Nanobody variants against the iron-sulfur cluster assembly protein CyaY

Target, CyaY from Sutterellaceae: MNQTLFIEKAEALLRKVEDSDALSMADADRSGNVLTIEFDSGEQIVINIQTPTEQVWLASRVTGGFHFSWDGEAWKDSDGEDFWSVLGRAASQLSGETVTFE

Starting nanobody, numbered sequentially along the chain: EVQLVESGGGVVQPGGSLRLSCAASGFTVSDYDMSWVRQAPGKGPEWVSSILSIFDFPMYADSVKGRFTISRDNSKNTLYLQMNSLRPEDTALYYCAKDTGDYEEAIRSSQGTLVTVSS

Structure prediction before any mutation:
Amino acid sequence: MNQTLFIEKAEALLRKVEDSDALSMADADRSGNVLTIEFDSGEQIVINIQTPTEQVWLASRVTGGFHFSWDGEAWKDSDGEDFWSVLGRAASQLSGETVTFE
Amino acid sequence: EVQLVESGGGVVQPGGSLRLSCAASGFTVSDYDMSWVRQAPGKGPEWVSSILSIFDFPMYADSVKGRFTISRDNSKNTLYLQMNSLRPEDTALYYCAKDTGDYEEAIRSSQGTLVTVSS
């Protein structure tokens, strides 16, 4: 994927996360390439655009760290896990509510 | 003036261990995401590991996950890479980088530390 297309896809992903109603129980704060989702407990999910590797990173204490690549249809890690599934899992654990996307 | 000085490289047999250090000056290591990048002979830079400033959260390339551990000691302003179960394909010059943005700048800015894994 060329870097311009990567940036477009990655920024669209972060905007979709920021605008998601499924995360209405949390506070999303975007600073440049970093989106931080903070829950009432003070726990966070950090989503970061990593241009040199053409990846989107997701980190939380409950999931650990993931790096996702665009495969032409979706953001997937090397094990085939989908970005939205990992985000939903992390947000569900941190909020205590069922959080799903799609 | 920002400076990063890598050390701890050497020659080890497959399965061996090394611990790399990156002494930083001119900035506070804990305030930034920090990375290890390596370059094998005749190859481009390869991301190895990063430690994110938020809660010192570690990230690893798939090729090193489970074998390498990134850490930092804020009292010494130093980044570390513990390398276990080393393989011949880990042979490279290793560089640390401030922020995760420009690996070629990191390589231009320092000498790195050489790790050679061979019997």

All structures and binding effects here are computed predictions, which only experiments could confirm.

1. What does D33Y+F57Q+M59E do to the starting nanobody, the first reference? Predicted binding is greatly reduced. In the reference, binder F57 rests on target A59, G64 and G65, and binder M59 on target W57, G65, F66 and H67. The variant has no reliable pose. Polar side chains may suit this largely nonpolar patch poorly, though D33Y could contribute.

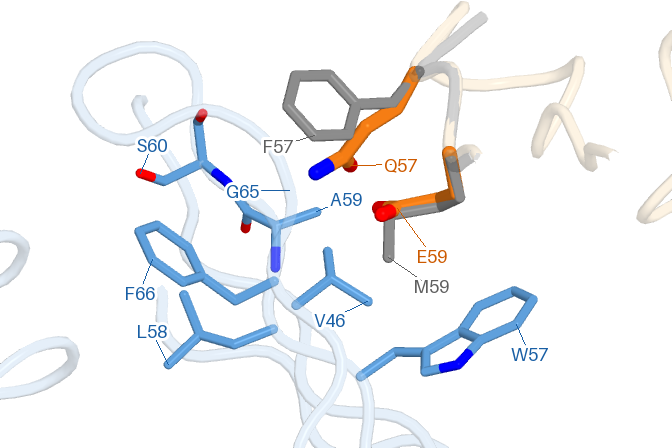
F57Q+M59E overlaid on the reference pose near target W57, A59 and F66, with old side chains gray, new ones orange and target residues blue. Throughout, dashed lines are the polar contacts of just the one model drawn; only those that persist from model to model count as bonds in the text.

2. How does D33N+T100P, in CDR1 and CDR3, fare? It reduces predicted binding. Binder residue 33 only grazes target N48 either way. Binder P100 lies against target Q50 and W57 but cannot make threonine's hydrogen bond to Q50, a possible cost.

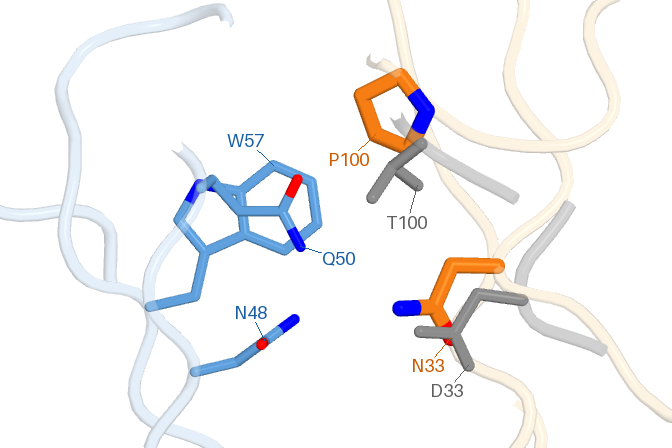
D33N+T100P beside target N48, Q50 and W57.

3. What comes of D33T+F57W+T100S? Predicted binding falls sharply, and no dependable complex emerges. Tryptophan may be too bulky where binder F57 met target A59, G64 and G65, but the three mutations cannot be separated.

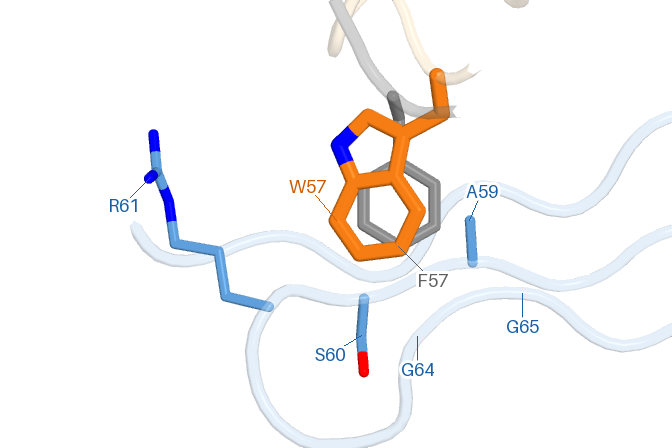
F57W near target A59, G64 and G65.

4. What about D33S+Y103H? Predicted binding is reduced. Binder S33 gives up a faint contact with target N48, while binder H103 sits on target P52 as tyrosine did. These small differences do not explain the result.

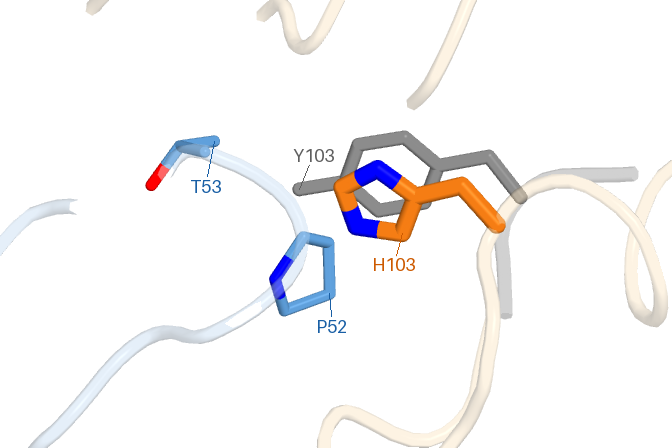
Y103H with target P52 and T53.

5. What is the effect of L52K+T100Y? Predicted binding drops steeply. Binder L52 leaned on target W57, and binder T100 hydrogen-bonded to target Q50; the variant cannot be placed with confidence. Burying a charge or fitting a large ring may be costly here.

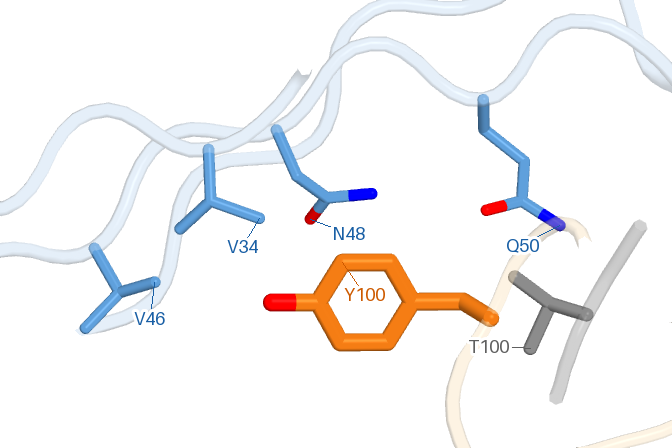
T100Y near target V34, V46, N48 and Q50.

6. How does S50G+F57I+T100A compare? Predicted binding is lower. Binder G50 scarcely reaches target W57, and binder A100 lacks the hydroxyl that bonded to target Q50. Binder I57 keeps target A59 and G64, trading G65 for S60. A new hydrogen bond from binder D33 to target N48 apparently does not offset the losses.

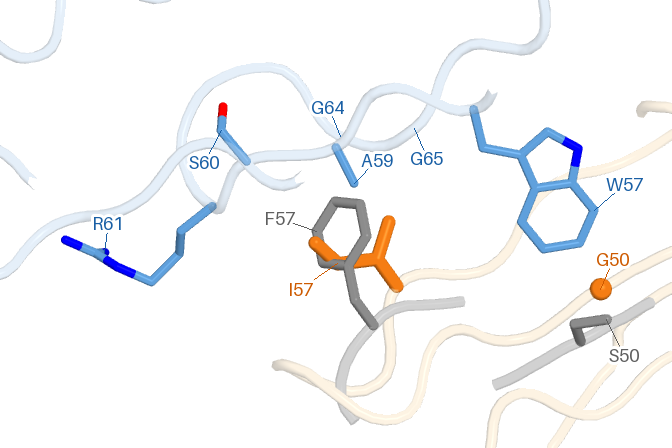
S50G+F57I beside target W57, A59, S60 and G64.

7. What happens with F55L+F57V, both in CDR2? Predicted binding is greatly improved, and this variant becomes the reference. Binder F55 only brushed target Q44, whereas L55 settles on target V46, A59 and S60. Binder V57 retains target A59 and G64. The two aliphatic side chains may seat the loop better on the target's sheet, though neither can be credited alone.

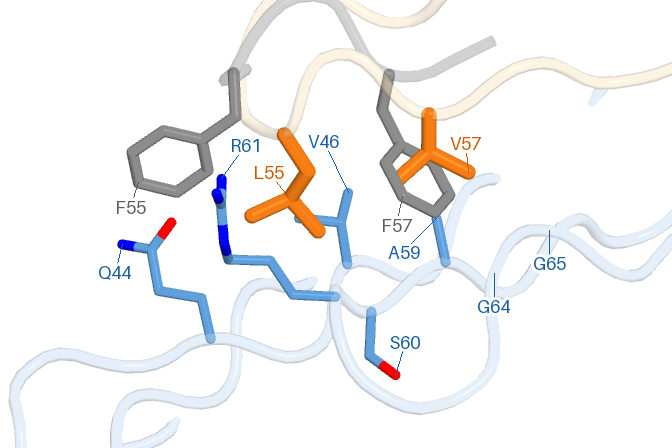
F55L+F57V with target Q44, V46, A59, S60 and G64.

8. Where does S50Y+Y103V lead? To much weaker predicted binding. Binder Y50 stays on target W57 and adds a hydrogen bond to target N48, but binder L52 shifts from target W57 to V46, perhaps crowded out. Binder V103 also loses tyrosine's contact with target P52.

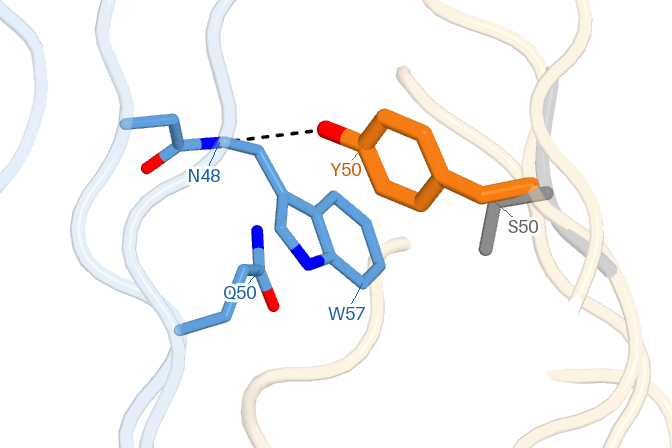
S50Y near target N48, Q50 and W57.

9. What does L55W+T100N+G101N do? It improves predicted binding and becomes the reference. Binder W55 spans target Q44, V46, S60 and R61, leaving A59. The amide of binder N100 preserves the hydrogen bond to target Q50, while binder residue 101 remains peripheral. Binder D62 gains packing against target S78, and binder I54 eases off target V46. The broad indole may help, but its share is not isolated.

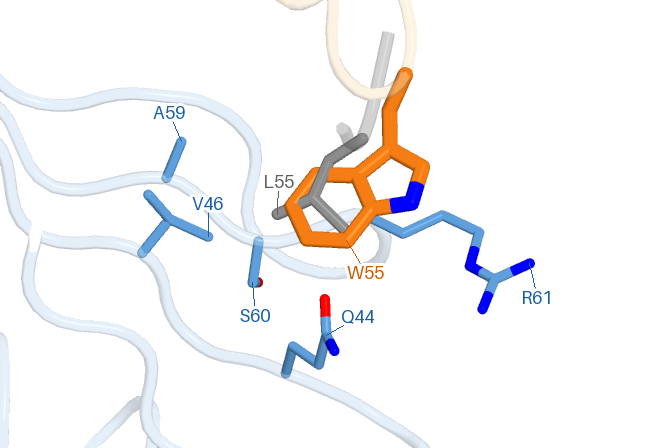
L55W among target Q44, V46, A59, S60 and R61.

10. How does W55I+V57F+N100T fare? Predicted binding is reduced. Binder I55 exchanges target S60 and R61 for A59, and binder F57 adds target G65. Binder T100 loses both the bond to target Q50 and the packing on target W57. Threonine made those contacts earlier, so their loss may reflect a shifted pose.

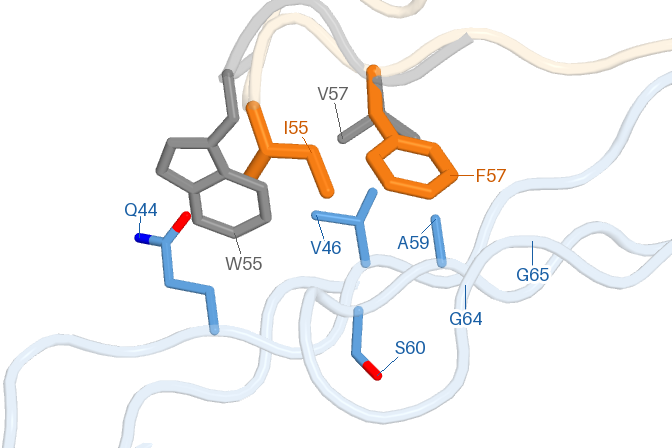
W55I+V57F near target Q44, V46, A59 and G65, with the reference overlaid.

11. What follows from S50D+I54V+N100R? A large reduction in predicted binding, with no trustworthy pose. Binder I54 was marginal, but binder S50 and N100 both lay against target W57. Charged replacements may be hard to shield from water beside that ring.

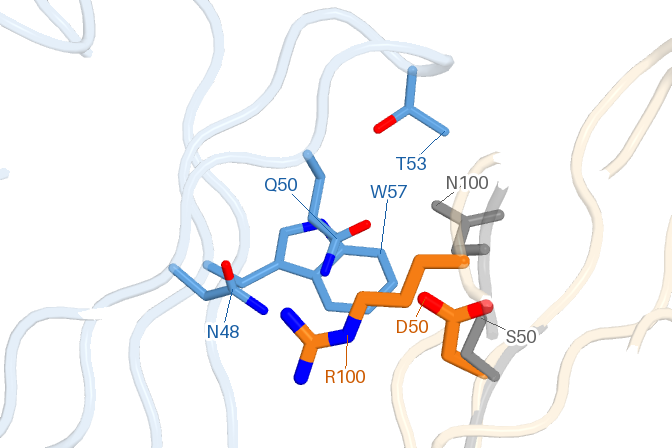
S50D+N100R overlaid on the reference pose near target N48, Q50 and W57.

12. And I54V+W55I+N101G? Predicted binding is essentially unchanged, so the reference stays. Binder V54 meets target V46, binder I55 swaps target R61 for A59, and binder D62 loses its packing on target S78. Binder residue 101 only skims target P52 either way. The gains and losses may cancel.

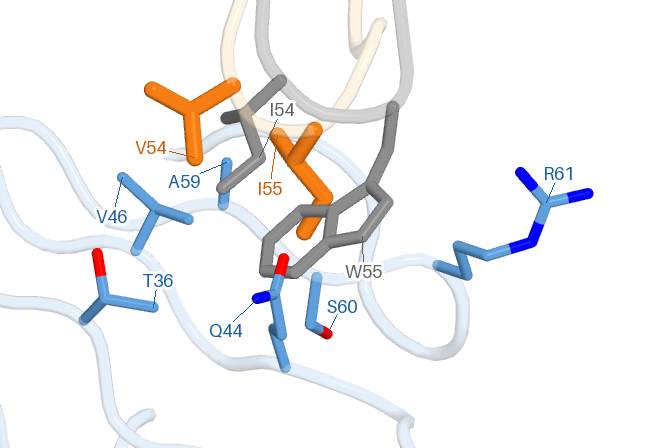
I54V+W55I near target Q44, V46, A59 and S60, with the reference overlaid.

13. What is the effect of L52I+N101P? Predicted binding is strongly reduced. Binder I52 still meets target W57 and binder P101 closes on target P52, while binder D62 no longer packs against target S78. The contacts explain little; altered branching or proline's rigid backbone could be responsible.

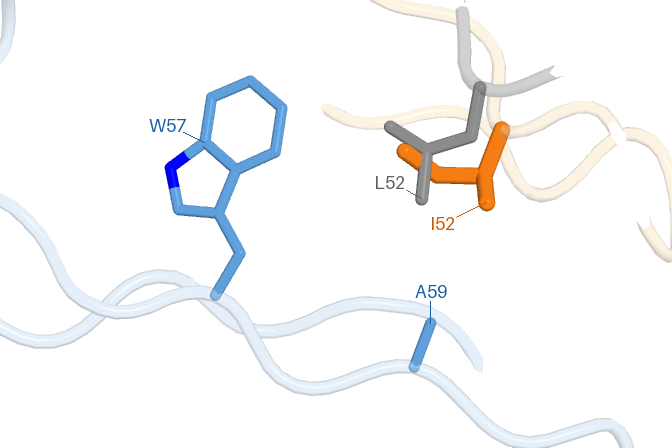
L52I beside target W57 and A59.

14. What does L52V do alone? It greatly reduces predicted binding. The shorter valine hardly reaches target W57. Binder N100 also loses its hydrogen bond to target Q50, and binder D62 its packing on target S78. Leucine's fit against the indole seems to steady the wider interface.

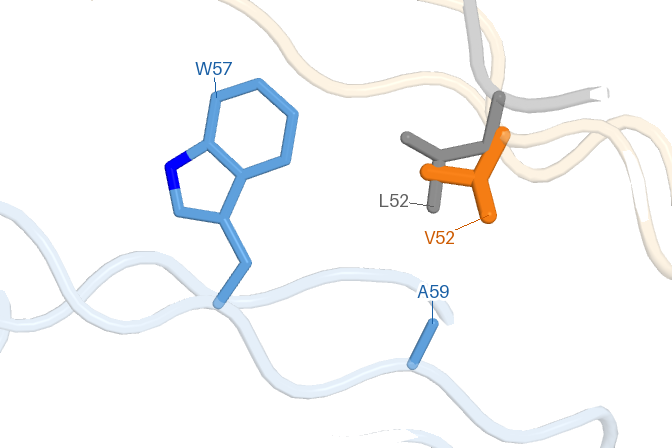
L52V beside target W57 and A59.

15. How does D33N+W55M compare? Predicted binding is reduced. Binder N33 just grazes target N48, while binder M55 keeps target R61 but leaves Q44, V46 and S60. The bond from binder N100 to target Q50 also disappears. Flexible methionine may anchor the loop less well.

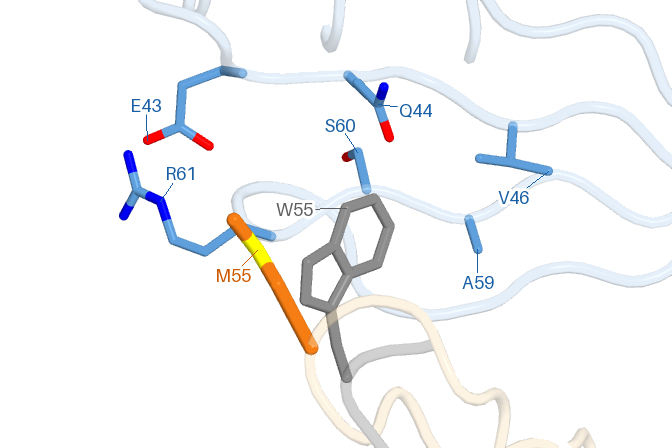
W55M near target Q44, V46, S60 and R61.

16. What happens with D33N+S50G? Predicted binding is much reduced. Without a side chain, binder G50 nearly loses target W57, and binder N33 makes only glancing contacts with target N48 and Q50. Binder W47, N100 and Y103 gain packing on target Q55, P52 and T53, respectively, seemingly without compensating.

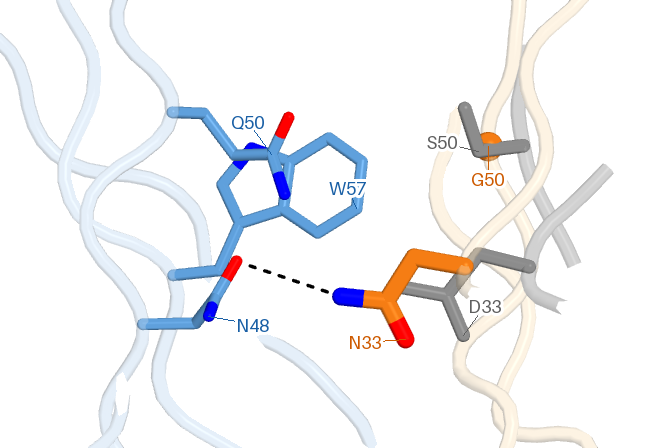
D33N+S50G with target N48, Q50 and W57.

17. What does W55V do alone? Predicted binding is improved, making this the reference. Binder V55 keeps target Q44 and V46 and exchanges S60 and R61 for A59. Binder I54 now rests on target V46 and binder V57 on target S60, although binder D62 loses its packing on target S78. Compact valine probably lets its neighbours lie closer to the sheet.

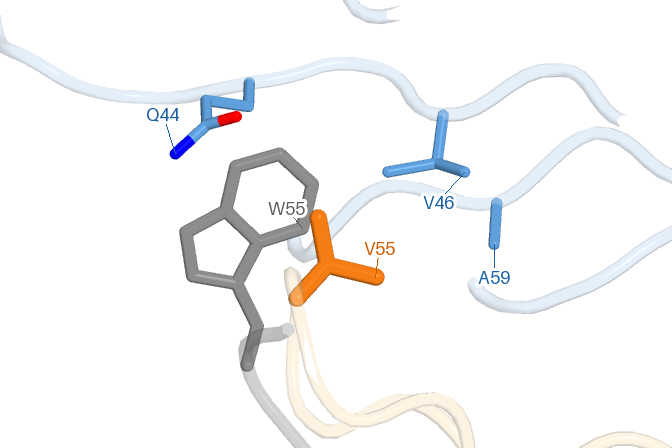
W55V near target Q44, V46 and A59, with the reference overlaid.

18. What comes of V57F+M59A? Predicted binding is greatly reduced, and the pose becomes uncertain. Alanine is too short to cover target W57, G65, F66 and H67 as binder M59 did. Binder F57 allowed a defined pose earlier, which points to M59A without proving it responsible.

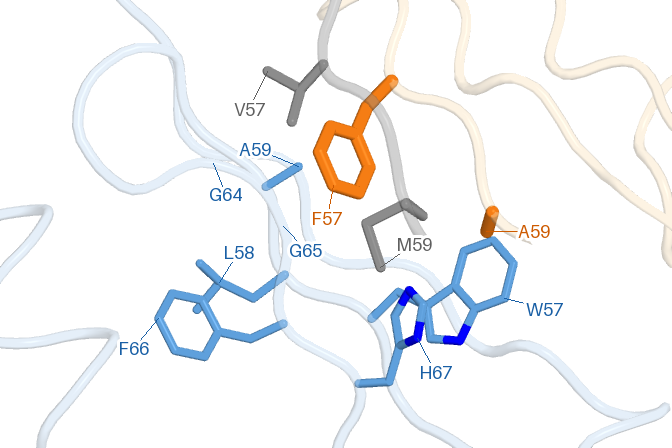
V57F+M59A near target W57, A59, G65, F66 and H67.

The best design is variant 17, which carries F55V+F57V+T100N+G101N relative to the start. It has a confidently modelled interface and greatly improved predicted binding.

Its sequence: EVQLVESGGGVVQPGGSLRLSCAASGFTVSDYDMSWVRQAPGKGPEWVSSILSIVDVPMYADSVKGRFTISRDNSKNTLYLQMNSLRPEDTALYYCAKDNNDYEEAIRSSQGTLVTVSS

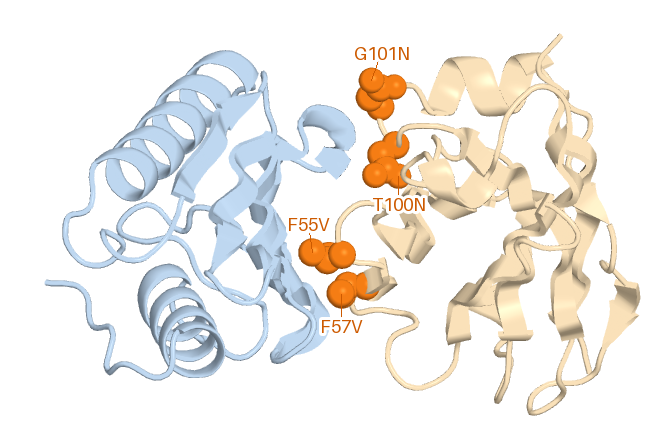
The whole final complex, with the target pale blue, the binder pale orange and side chains that differ from the start as orange spheres.

What does CyaY want from a binder? The predictions favor close, uncharged packing around target W57, supplied by binder W47, S50, L52 and M59. Leucine at binder position 52 has the most direct support, since valine alone there greatly reduces predicted binding. Every variant altering binder S50 or M59 also ranks lower, though always with other mutations present.

Across target Q44, V46, A59, S60 and G64, the predictions favor compact aliphatic side chains: binder I54, V55 and V57. Valine outranks tryptophan at 55 in a direct comparison. At the edges, the backbone of binder Y60 hydrogen-bonds to target H67, binder D62 bonds to target S78, and binder Y103 covers target P52. A modest polar residue appears to suit binder position 100, although its bond to target Q50 is not among the best design's main contacts.

The predictions argue against shortening binder L52 and, less directly, against new charges around target W57, glycine or tyrosine at binder position 50, large rings at binder position 57, and replacing binder D33, M59 or Y103.